Target, a DUF659 domain-containing protein from Iris pallida: MGVRKNLYWTPCAAHCIDLMLKDIANDPSIKSLIQKSQELTCFIYNHGWALSLMRTETRNGELVRPAITRFATNFLALDSIITHQDDLKRMKNTRGWAENYMKLNRKDREKANVVVGLIDSQTYWRDIAGVTAIFGPLVKVLRMVDSDDKAEMGHLYEAMAEPNL

Starting nanobody: EVQLVESGGGTVQPGGSLRLSCEVSGTIRSIRNRGWDRQAPGKQRELVATIISERLPAYADSVKGRFAISRDKDKNTVYLEMNNLKPEDTAVYYCDVTSQDSRIFRTRDSWGQGTQVTVSS

Structure prediction before any mutation:
Amino acid sequence: MGVRKNLYWTPCAAHCIDLMLKDIANDPSIKSLIQKSQELTCFIYNHGWALSLMRTETRNGELVRPAITRFATNFLALDSIITHQDDLKRMKNTRGWAENYMKLNRKDREKANVVVGLIDSQTYWRDIAGVTAIFGPLVKVLRMVDSDDKAEMGHLYEAMAEPNL
Amino acid sequence: EVQLVESGGGTVQPGGSLRLSCEVSGTIRSIRNRGWDRQAPGKQRELVATIISERLPAYADSVKGRFAISRDKDKNTVYLEMNNLKPEDTAVYYCDVTSQDSRIFRTRDSWGQGTQVTVSS
């Protein structure tokens, strides 16, 4: 008598959404986009001077770092990057960037060149915008299901029934 | 492929000036950075100046205020104006471009043959 319908439905819905995201993320072009975004965030967070410049331009904002095992986290990472598109463009154009770039060893300059190349790429930003526009609603639904707030179960049901994700 | 031909080197006295030129040919749309390296005898090659993303000049501390990097978009030529030259500026100067490999979205450096700059009395 104590079995509640909402408890069984919530774990199953989260699993189904997670499987759908994994299937979509297996596309080679999406994998490539995630890998490029991993390289961008890895560089910024592994070089204190670059992290400081990013935080200055974003007014103490943070990027979400992609994770290999959580595809929903990867979409949140893409969303955080495009939210700060103009901030990242300013970051790479600062005097601080130029001065610290010249102090890098050759290996790290090569990594910096890739990061700048991504920020300068119209194709990179178009691809992020396309992915976040299509899958943003689905990721929002997944975050509601991952919440410990059981009052959200009704909202999940309605969100999943919406057309076009 | 990018091809690089340097010119403008020579011998000058301390305090003198030189203007190096590099003619860049090949696939221009793939170039990210244009710059100059140098290698003094017995030393490792070092980046002297570069233009990041076609817009942002950057200089090694040893040449800041004395050297100026520029480009001529019409001729696809990169210049290094070197003023107040010192004996420690004696080196072979290489034109250096960083290009983007569109197949794997990586960058690659290319260098020219170099031009000798000698600063001596």

The site is a mostly helical surface running from target K92 to T123, together with part of the helix that carries target K36. Residues are numbered sequentially along each chain, not by an antibody scheme. Every structure and binding outcome here is computed, not measured.

In the starting model, CDR1 of the binder forms a salt bridge from R32 to target D120, and hydrogen bonds from N33 to target Y101 and N113. CDR2 rests on target N93, A98, Y101 and M102, and its S53 hydrogen-bonds to target D120. In CDR3, T98 and T107 lie against target N113, while F105 covers target K36, G117, L118 and S121. All mutations are in the binder, and each mutant is compared with the template, meaning the best design so far.

The combination of S53P, Y59K and T107V appears highly detrimental to predicted binding. The mutant cannot be placed on the target with confidence, so its contacts are unknown. In the template, S53 hydrogen-bonds to target D120, Y59 grazes target M102, and T107 rests on target N113. Proline removes a hydroxyl and constrains the backbone, but any of the mutations could be responsible.

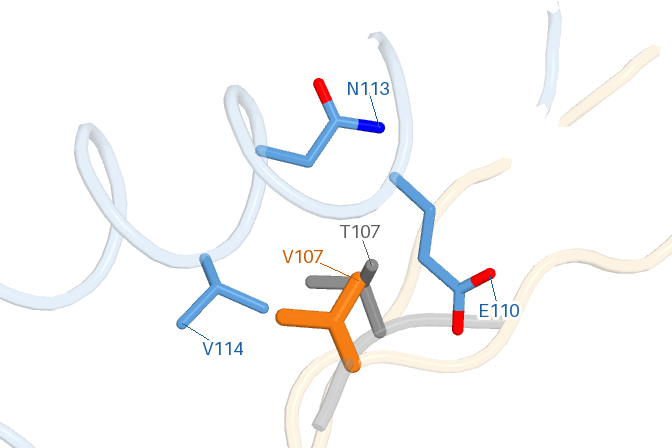
T107V beside target E110, N113 and V114, with the old side chain in gray, the new one in orange and target residues in blue. Dashes in these pictures mark polar contacts in a single prediction; the text goes by what most predictions agree on, which may be fewer bonds.

R103N renders the binder less sticky toward the target in the model. Neither arginine nor asparagine holds a steady contact from this CDR3 position, and the only other difference is that binder I52 now meets target A98. The contacts do not explain the loss.

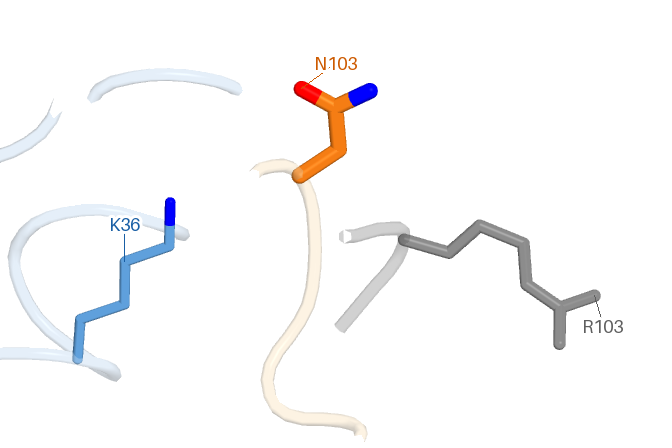
R103N near target K36, with the old binder laid onto the new pose.

Set the N33K, F105N, R106I mutant against the template, and the predicted advantage goes to the template by a wide margin. No reliable pose emerges. The mutations replace the asparagine bonded to target Y101 and N113, the ring lying over target L118, and an arginine that only brushes target V114. Separate parts of the interface change at once, so we cannot divide the blame.

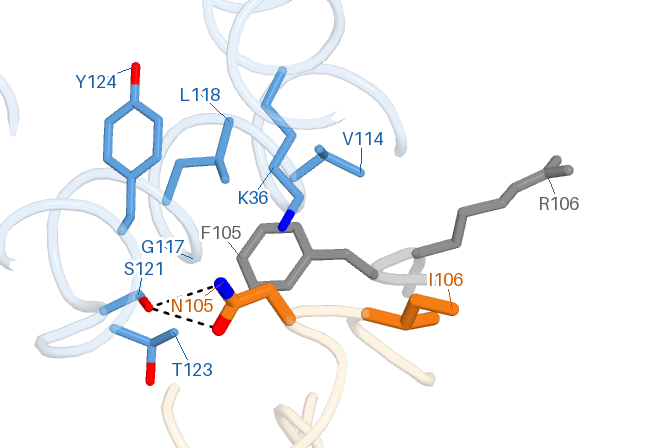
F105N and R106I with target K36, V114, G117, L118, S121, T123 and Y124.

One would expect the A58V, Y59L, D109S mutant to bind much more weakly than the template. Again the model settles on no trustworthy arrangement. Binder A58 ordinarily fits against target A98 and M102, with Y59 at the margin, and binder D109 pairs with target R106 while sitting near the like charge of target E110. Crowding at 58 and the loss of that salt bridge are both plausible causes.

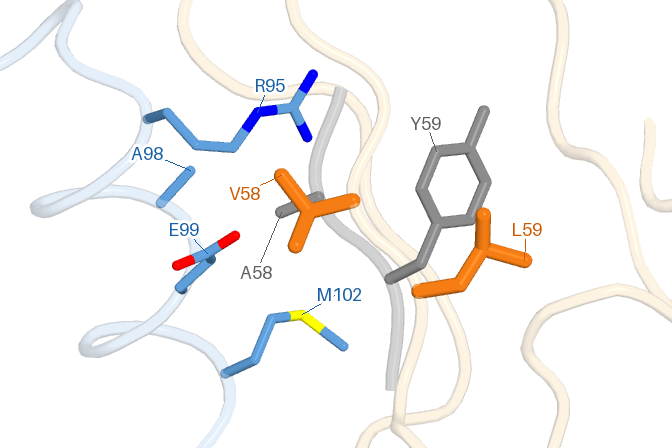
A58V and Y59L with target R95, A98, E99 and M102.

Next we model S53D, and it appears to impair binding severely. Serine hydrogen-bonds to target D120, whereas aspartate puts a negative charge beside that carboxylate. The mutant does gain a salt bridge to target K92 and a contact between binder I52 and target A98. The likely lesson is that a new ion pair need not repay a lost hydrogen bond and an adjacent repulsion.

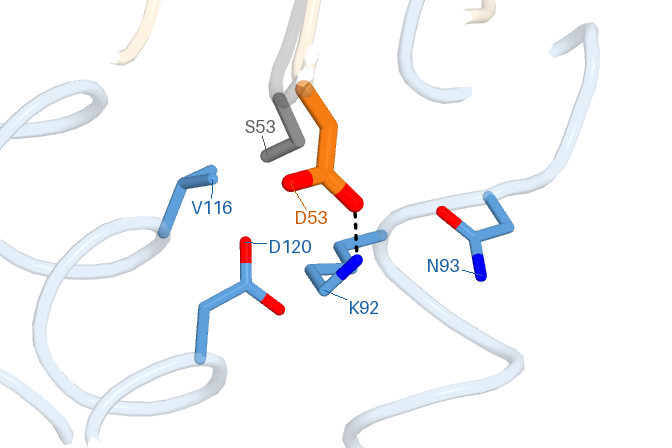
S53D with target K92, N93, V116 and D120.

Together, T50I, S53P and T98A render the binder far less potent at predicted binding. Its position on the target becomes uncertain. In the template, these residues meet target Y101, D120 and N113, respectively. Both mutants containing S53P fare badly, which casts suspicion on the proline without isolating it.

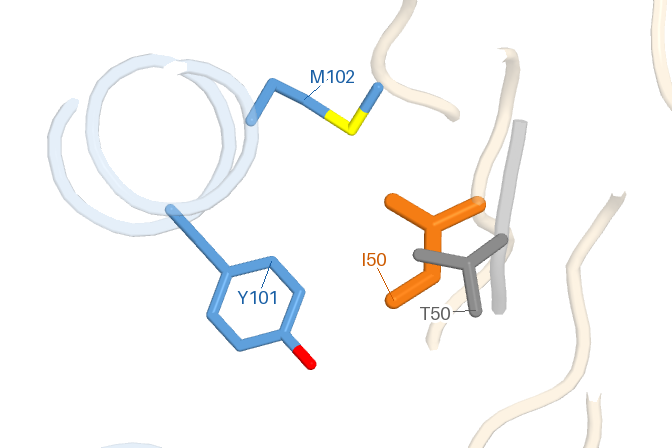
T50I beside target Y101 and M102.

S102E appears beneficial to binding in the prediction. Serine at this CDR3 position has no lasting contact with the target, but glutamate hydrogen-bonds to target S121. Its longer side chain probably brings an acceptor within reach of a group that serine misses. S102E joins the template.

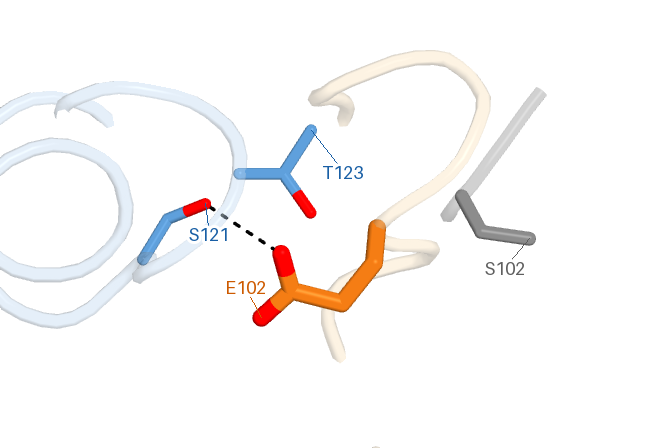
S102E near target S121 and T123, with the old binder laid onto the new pose.

S30L leaves the modelled binder no more or less sticky. Neither residue engages the target steadily from this part of CDR1, so the added hydrophobic surface presumably has nothing to bury against. The template keeps serine.

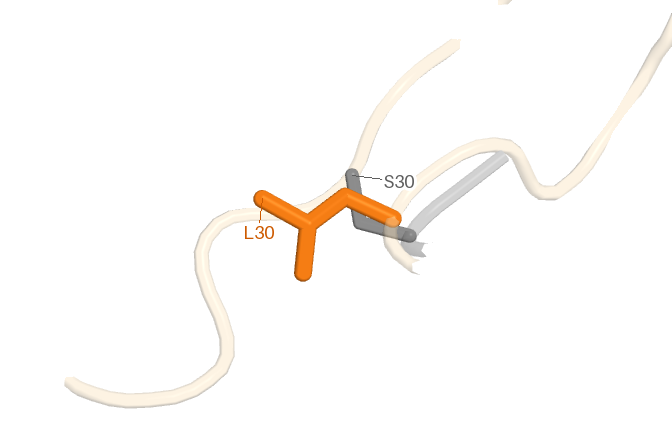
S30L, with no target residue close enough to be drawn.

Between F105D and the template, the computed advantage lies heavily with the template. Phenylalanine contacts target K36 and L118, while aspartate retains only K36. Binder I52 picks up target A98, but the salt bridge from binder D109 to target R106 disappears. Leaving the leucine uncovered and bringing a charge near it may both be costly, even with a lysine close by.

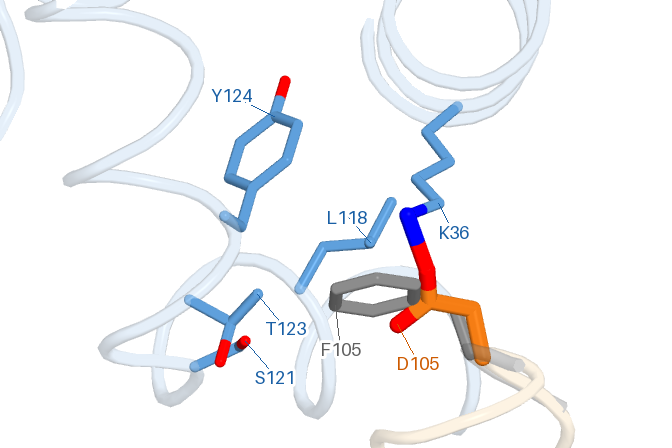
F105D with target K36, L118, S121, T123 and Y124.

One would expect the Q100F mutant to bind more tightly than the template. Glutamine touches target G117, and phenylalanine extends that contact to target L118. Glycine leaves a helix surface open, so a flat ring can plausibly lie there and reach the neighboring leucine. Binder E102 also settles against target S121, although binder R106 comes near the like charge of target K36. Q100F is carried forward.

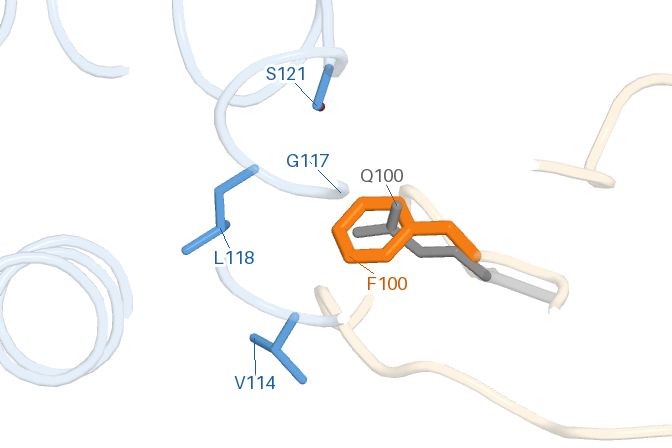
Q100F with target V114, G117, L118 and S121.

When A58I is modelled, it appears to impair binding. Isoleucine meets the same target residues as alanine, A98 and M102, while binder L56 loses touch with target N93. This suggests that the space is already filled and that extra bulk nudges CDR2 out of place. A58 stays.

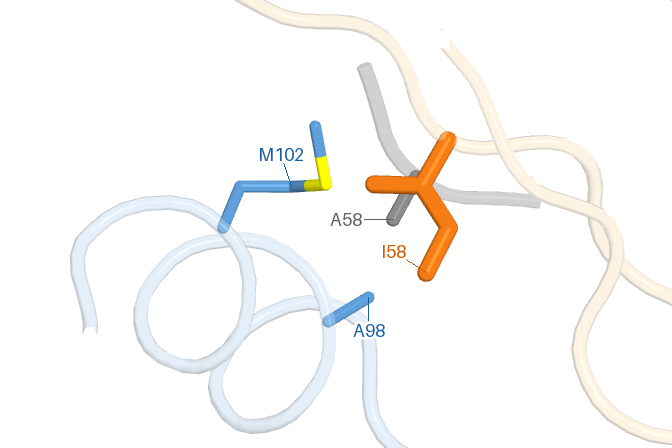
A58I against target A98 and M102.

R32I, L56R and F105A jointly make the binder more potent in predicted binding. In this template, R32 hydrogen-bonds to the backbone of target G117; isoleucine instead packs against target N113 and G117. L56 lies on target N93, T94 and A98; arginine keeps A98, bonds to the N93 backbone, and rests on target R95 despite their shared charge.

At 105, alanine keeps a contact with target K36 but gives up the backbone hydrogen bond to it, along with packing on target L118, T123 and Y124. Meanwhile, binder E102 gains a backbone hydrogen bond with K36, binder F100 reaches target V114, binder S53 meets target K92, and binder R106 no longer sits near K36. The ring at 105 may be dispensable now that F100 covers L118, and alanine, unlike aspartate, brings no charge. No single mutation can take the credit, and all three enter the template.

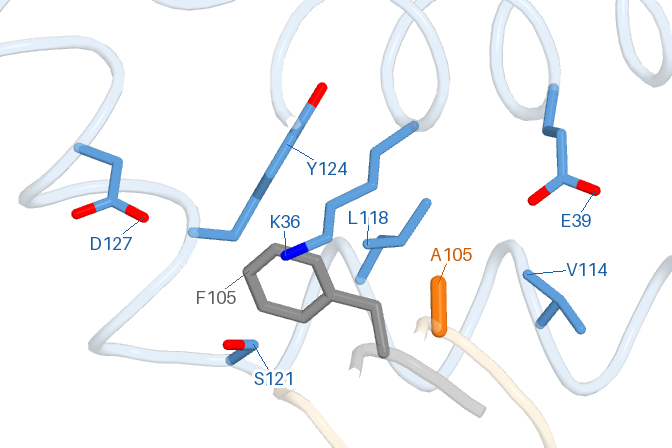
F105A with target K36, E39, V114, L118, S121, Y124 and D127.

F100V appears detrimental to computed binding. The ring spans target V114, G117 and L118, whereas valine reaches only G117. Binder E102 also loses its bond to the backbone of target T123, and binder A105 leaves target K36, though binder I32 gains target V116. Since both glutamine and valine fare worse than phenylalanine, the position seems to need nonpolar surface with enough reach.

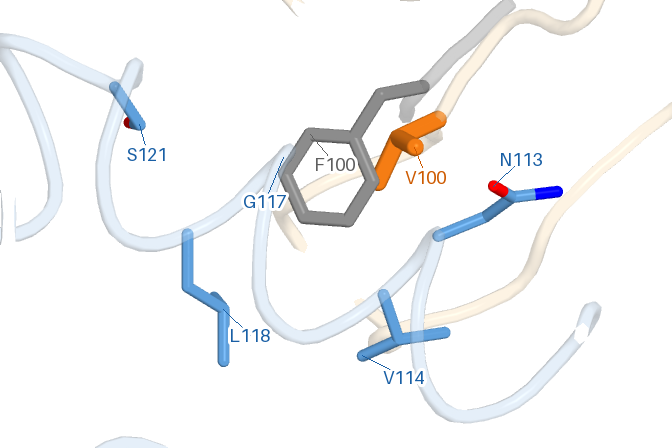
F100V with target N113, V114, G117, L118 and S121.

With T98L, the binder is predicted to be about as sticky as before. Leucine rests on target N113 just as threonine does, but binder I32 loses target N113 and G117, and binder N33 loses its hydrogen bond to N113. The contacts alone do not explain why these losses cost so little. T98 is retained.

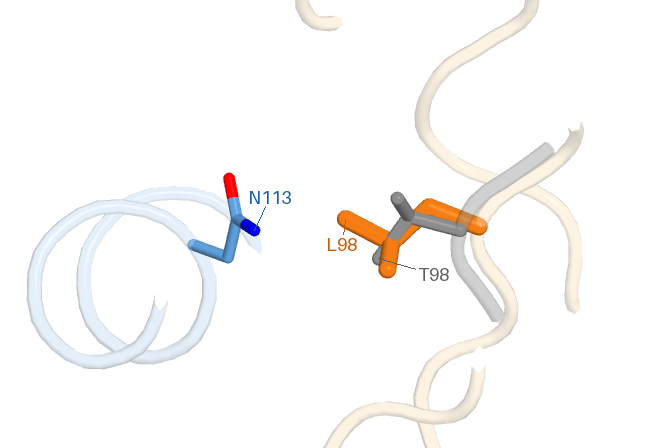
T98L beside target N113.

R103Q against the template is a predicted tie. Both side chains merely skim target S32 and K36, so the positive charge seems to contribute little in this setting. The template is unchanged.

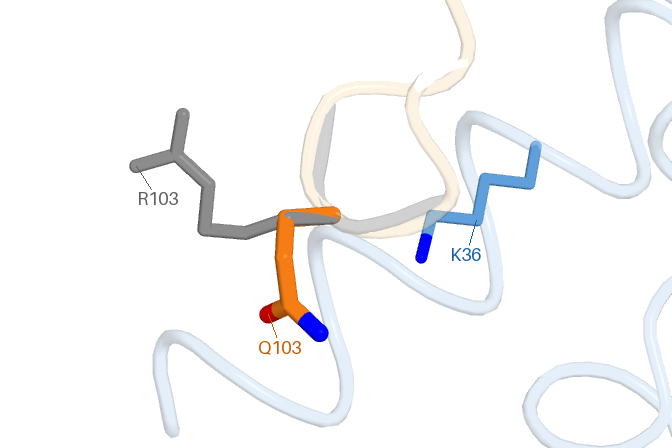
R103Q near target K36.

One would expect the Y59K mutant to bind about as tightly as the template. Lysine, like tyrosine, makes only glancing contact with target M102, and binder E102 adds some packing on target T123. The mutation is not kept. Its tolerance here hints that it did not sink the earlier combination with S53P and T107V, although the template has since changed.

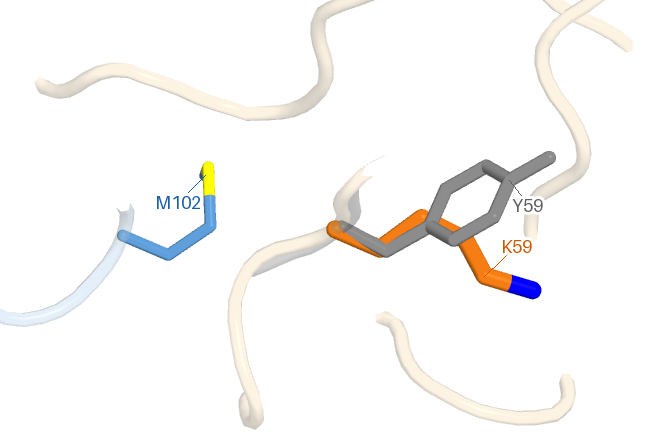
Y59K near target M102.

Modelled together, I28T, R56T and R103E appear to leave binding essentially unaffected. Position 28 has no steady contact either way, and 103 still only skims target S32 and K36. Threonine at 56 preserves the hydrogen bond to the target N93 backbone, while shedding both the packing on target R95 and A98 and the like-charge approach to R95. Binder E102 loses its bond to the target T123 backbone. Losses and relief may cancel, and none of these mutations is adopted.

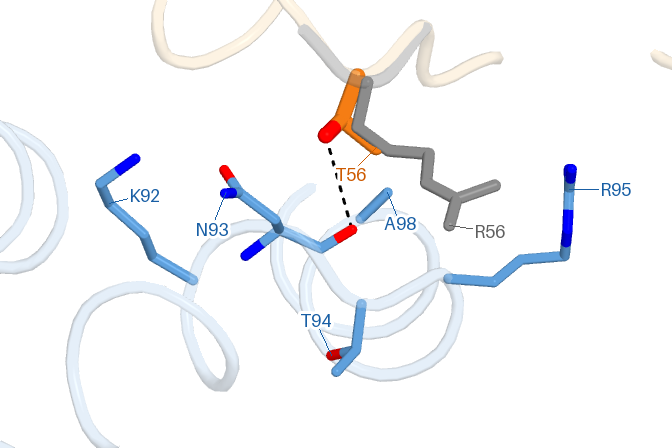
R56T with target K92, N93, T94, R95 and A98.

Y59G renders the binder neither more nor less potent in the prediction. The marginal contact with target M102 persists. Binder R55 and R56 lose packing on target N93 and R95, respectively, and binder E102 shifts its packing from target S121 to T123. As with lysine, the result suggests that the tyrosine ring does little for this interface. The template stands.

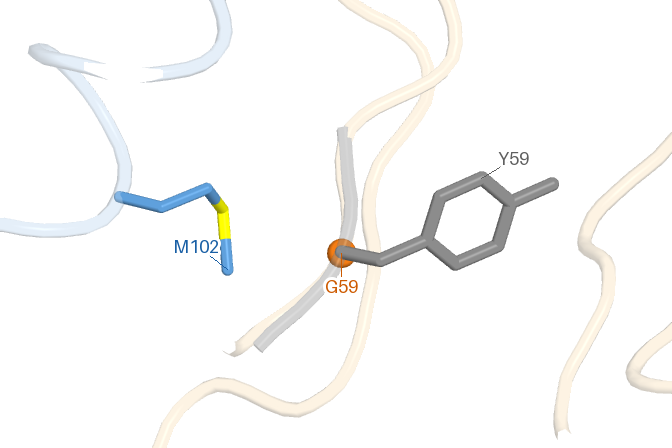
Y59G near target M102.

The best design overall carries R32I, L56R, Q100F, S102E and F105A. It has a confidently modelled interface and is predicted to bind far better than the starting nanobody.

Final sequence: EVQLVESGGGTVQPGGSLRLSCEVSGTIRSIINRGWDRQAPGKQRELVATIISERRPAYADSVKGRFAISRDKDKNTVYLEMNNLKPEDTAVYYCDVTSFDERIARTRDSWGQGTQVTVSS

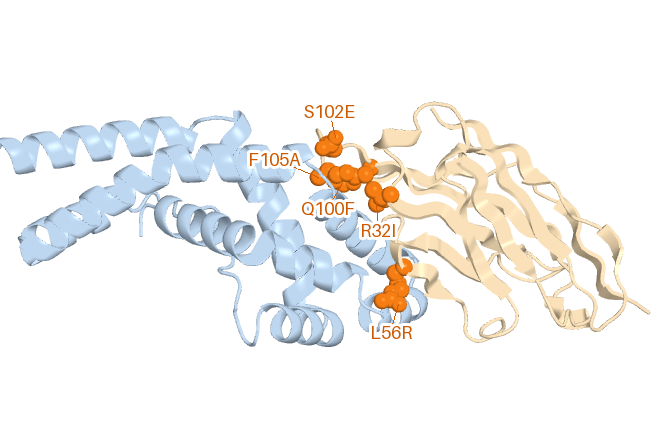
The whole final complex, with the target in pale blue, the binder in pale orange and the side chains that differ from the start as orange spheres.

What, then, does this target want? The predictions favor a large nonpolar side chain, here phenylalanine, at binder position 100 to cover target V114, G117 and L118. They favor glutamate at 102, which in the final model hydrogen-bonds to target S121 and T123. In CDR2, they favor a neutral hydrogen-bonding serine at 53, between target K92 and D120, and a small alanine at 58, against target A98 and M102.

Isoleucine at 32, arginine at 56 and alanine at 105 are supported as a set, and threonine may also serve at 56 to bond with the target N93 backbone. Binder N33, T50 and I52 surround target Y101, and binder R106 pairs with target E39, though their individual contributions are untested. Positions 30 and 59 look permissive, while 103 gives mixed results.

The predictions argue against aspartate at 53 or 105, extra bulk at 58 and a short side chain at 100, and they give reason for caution with proline at 53.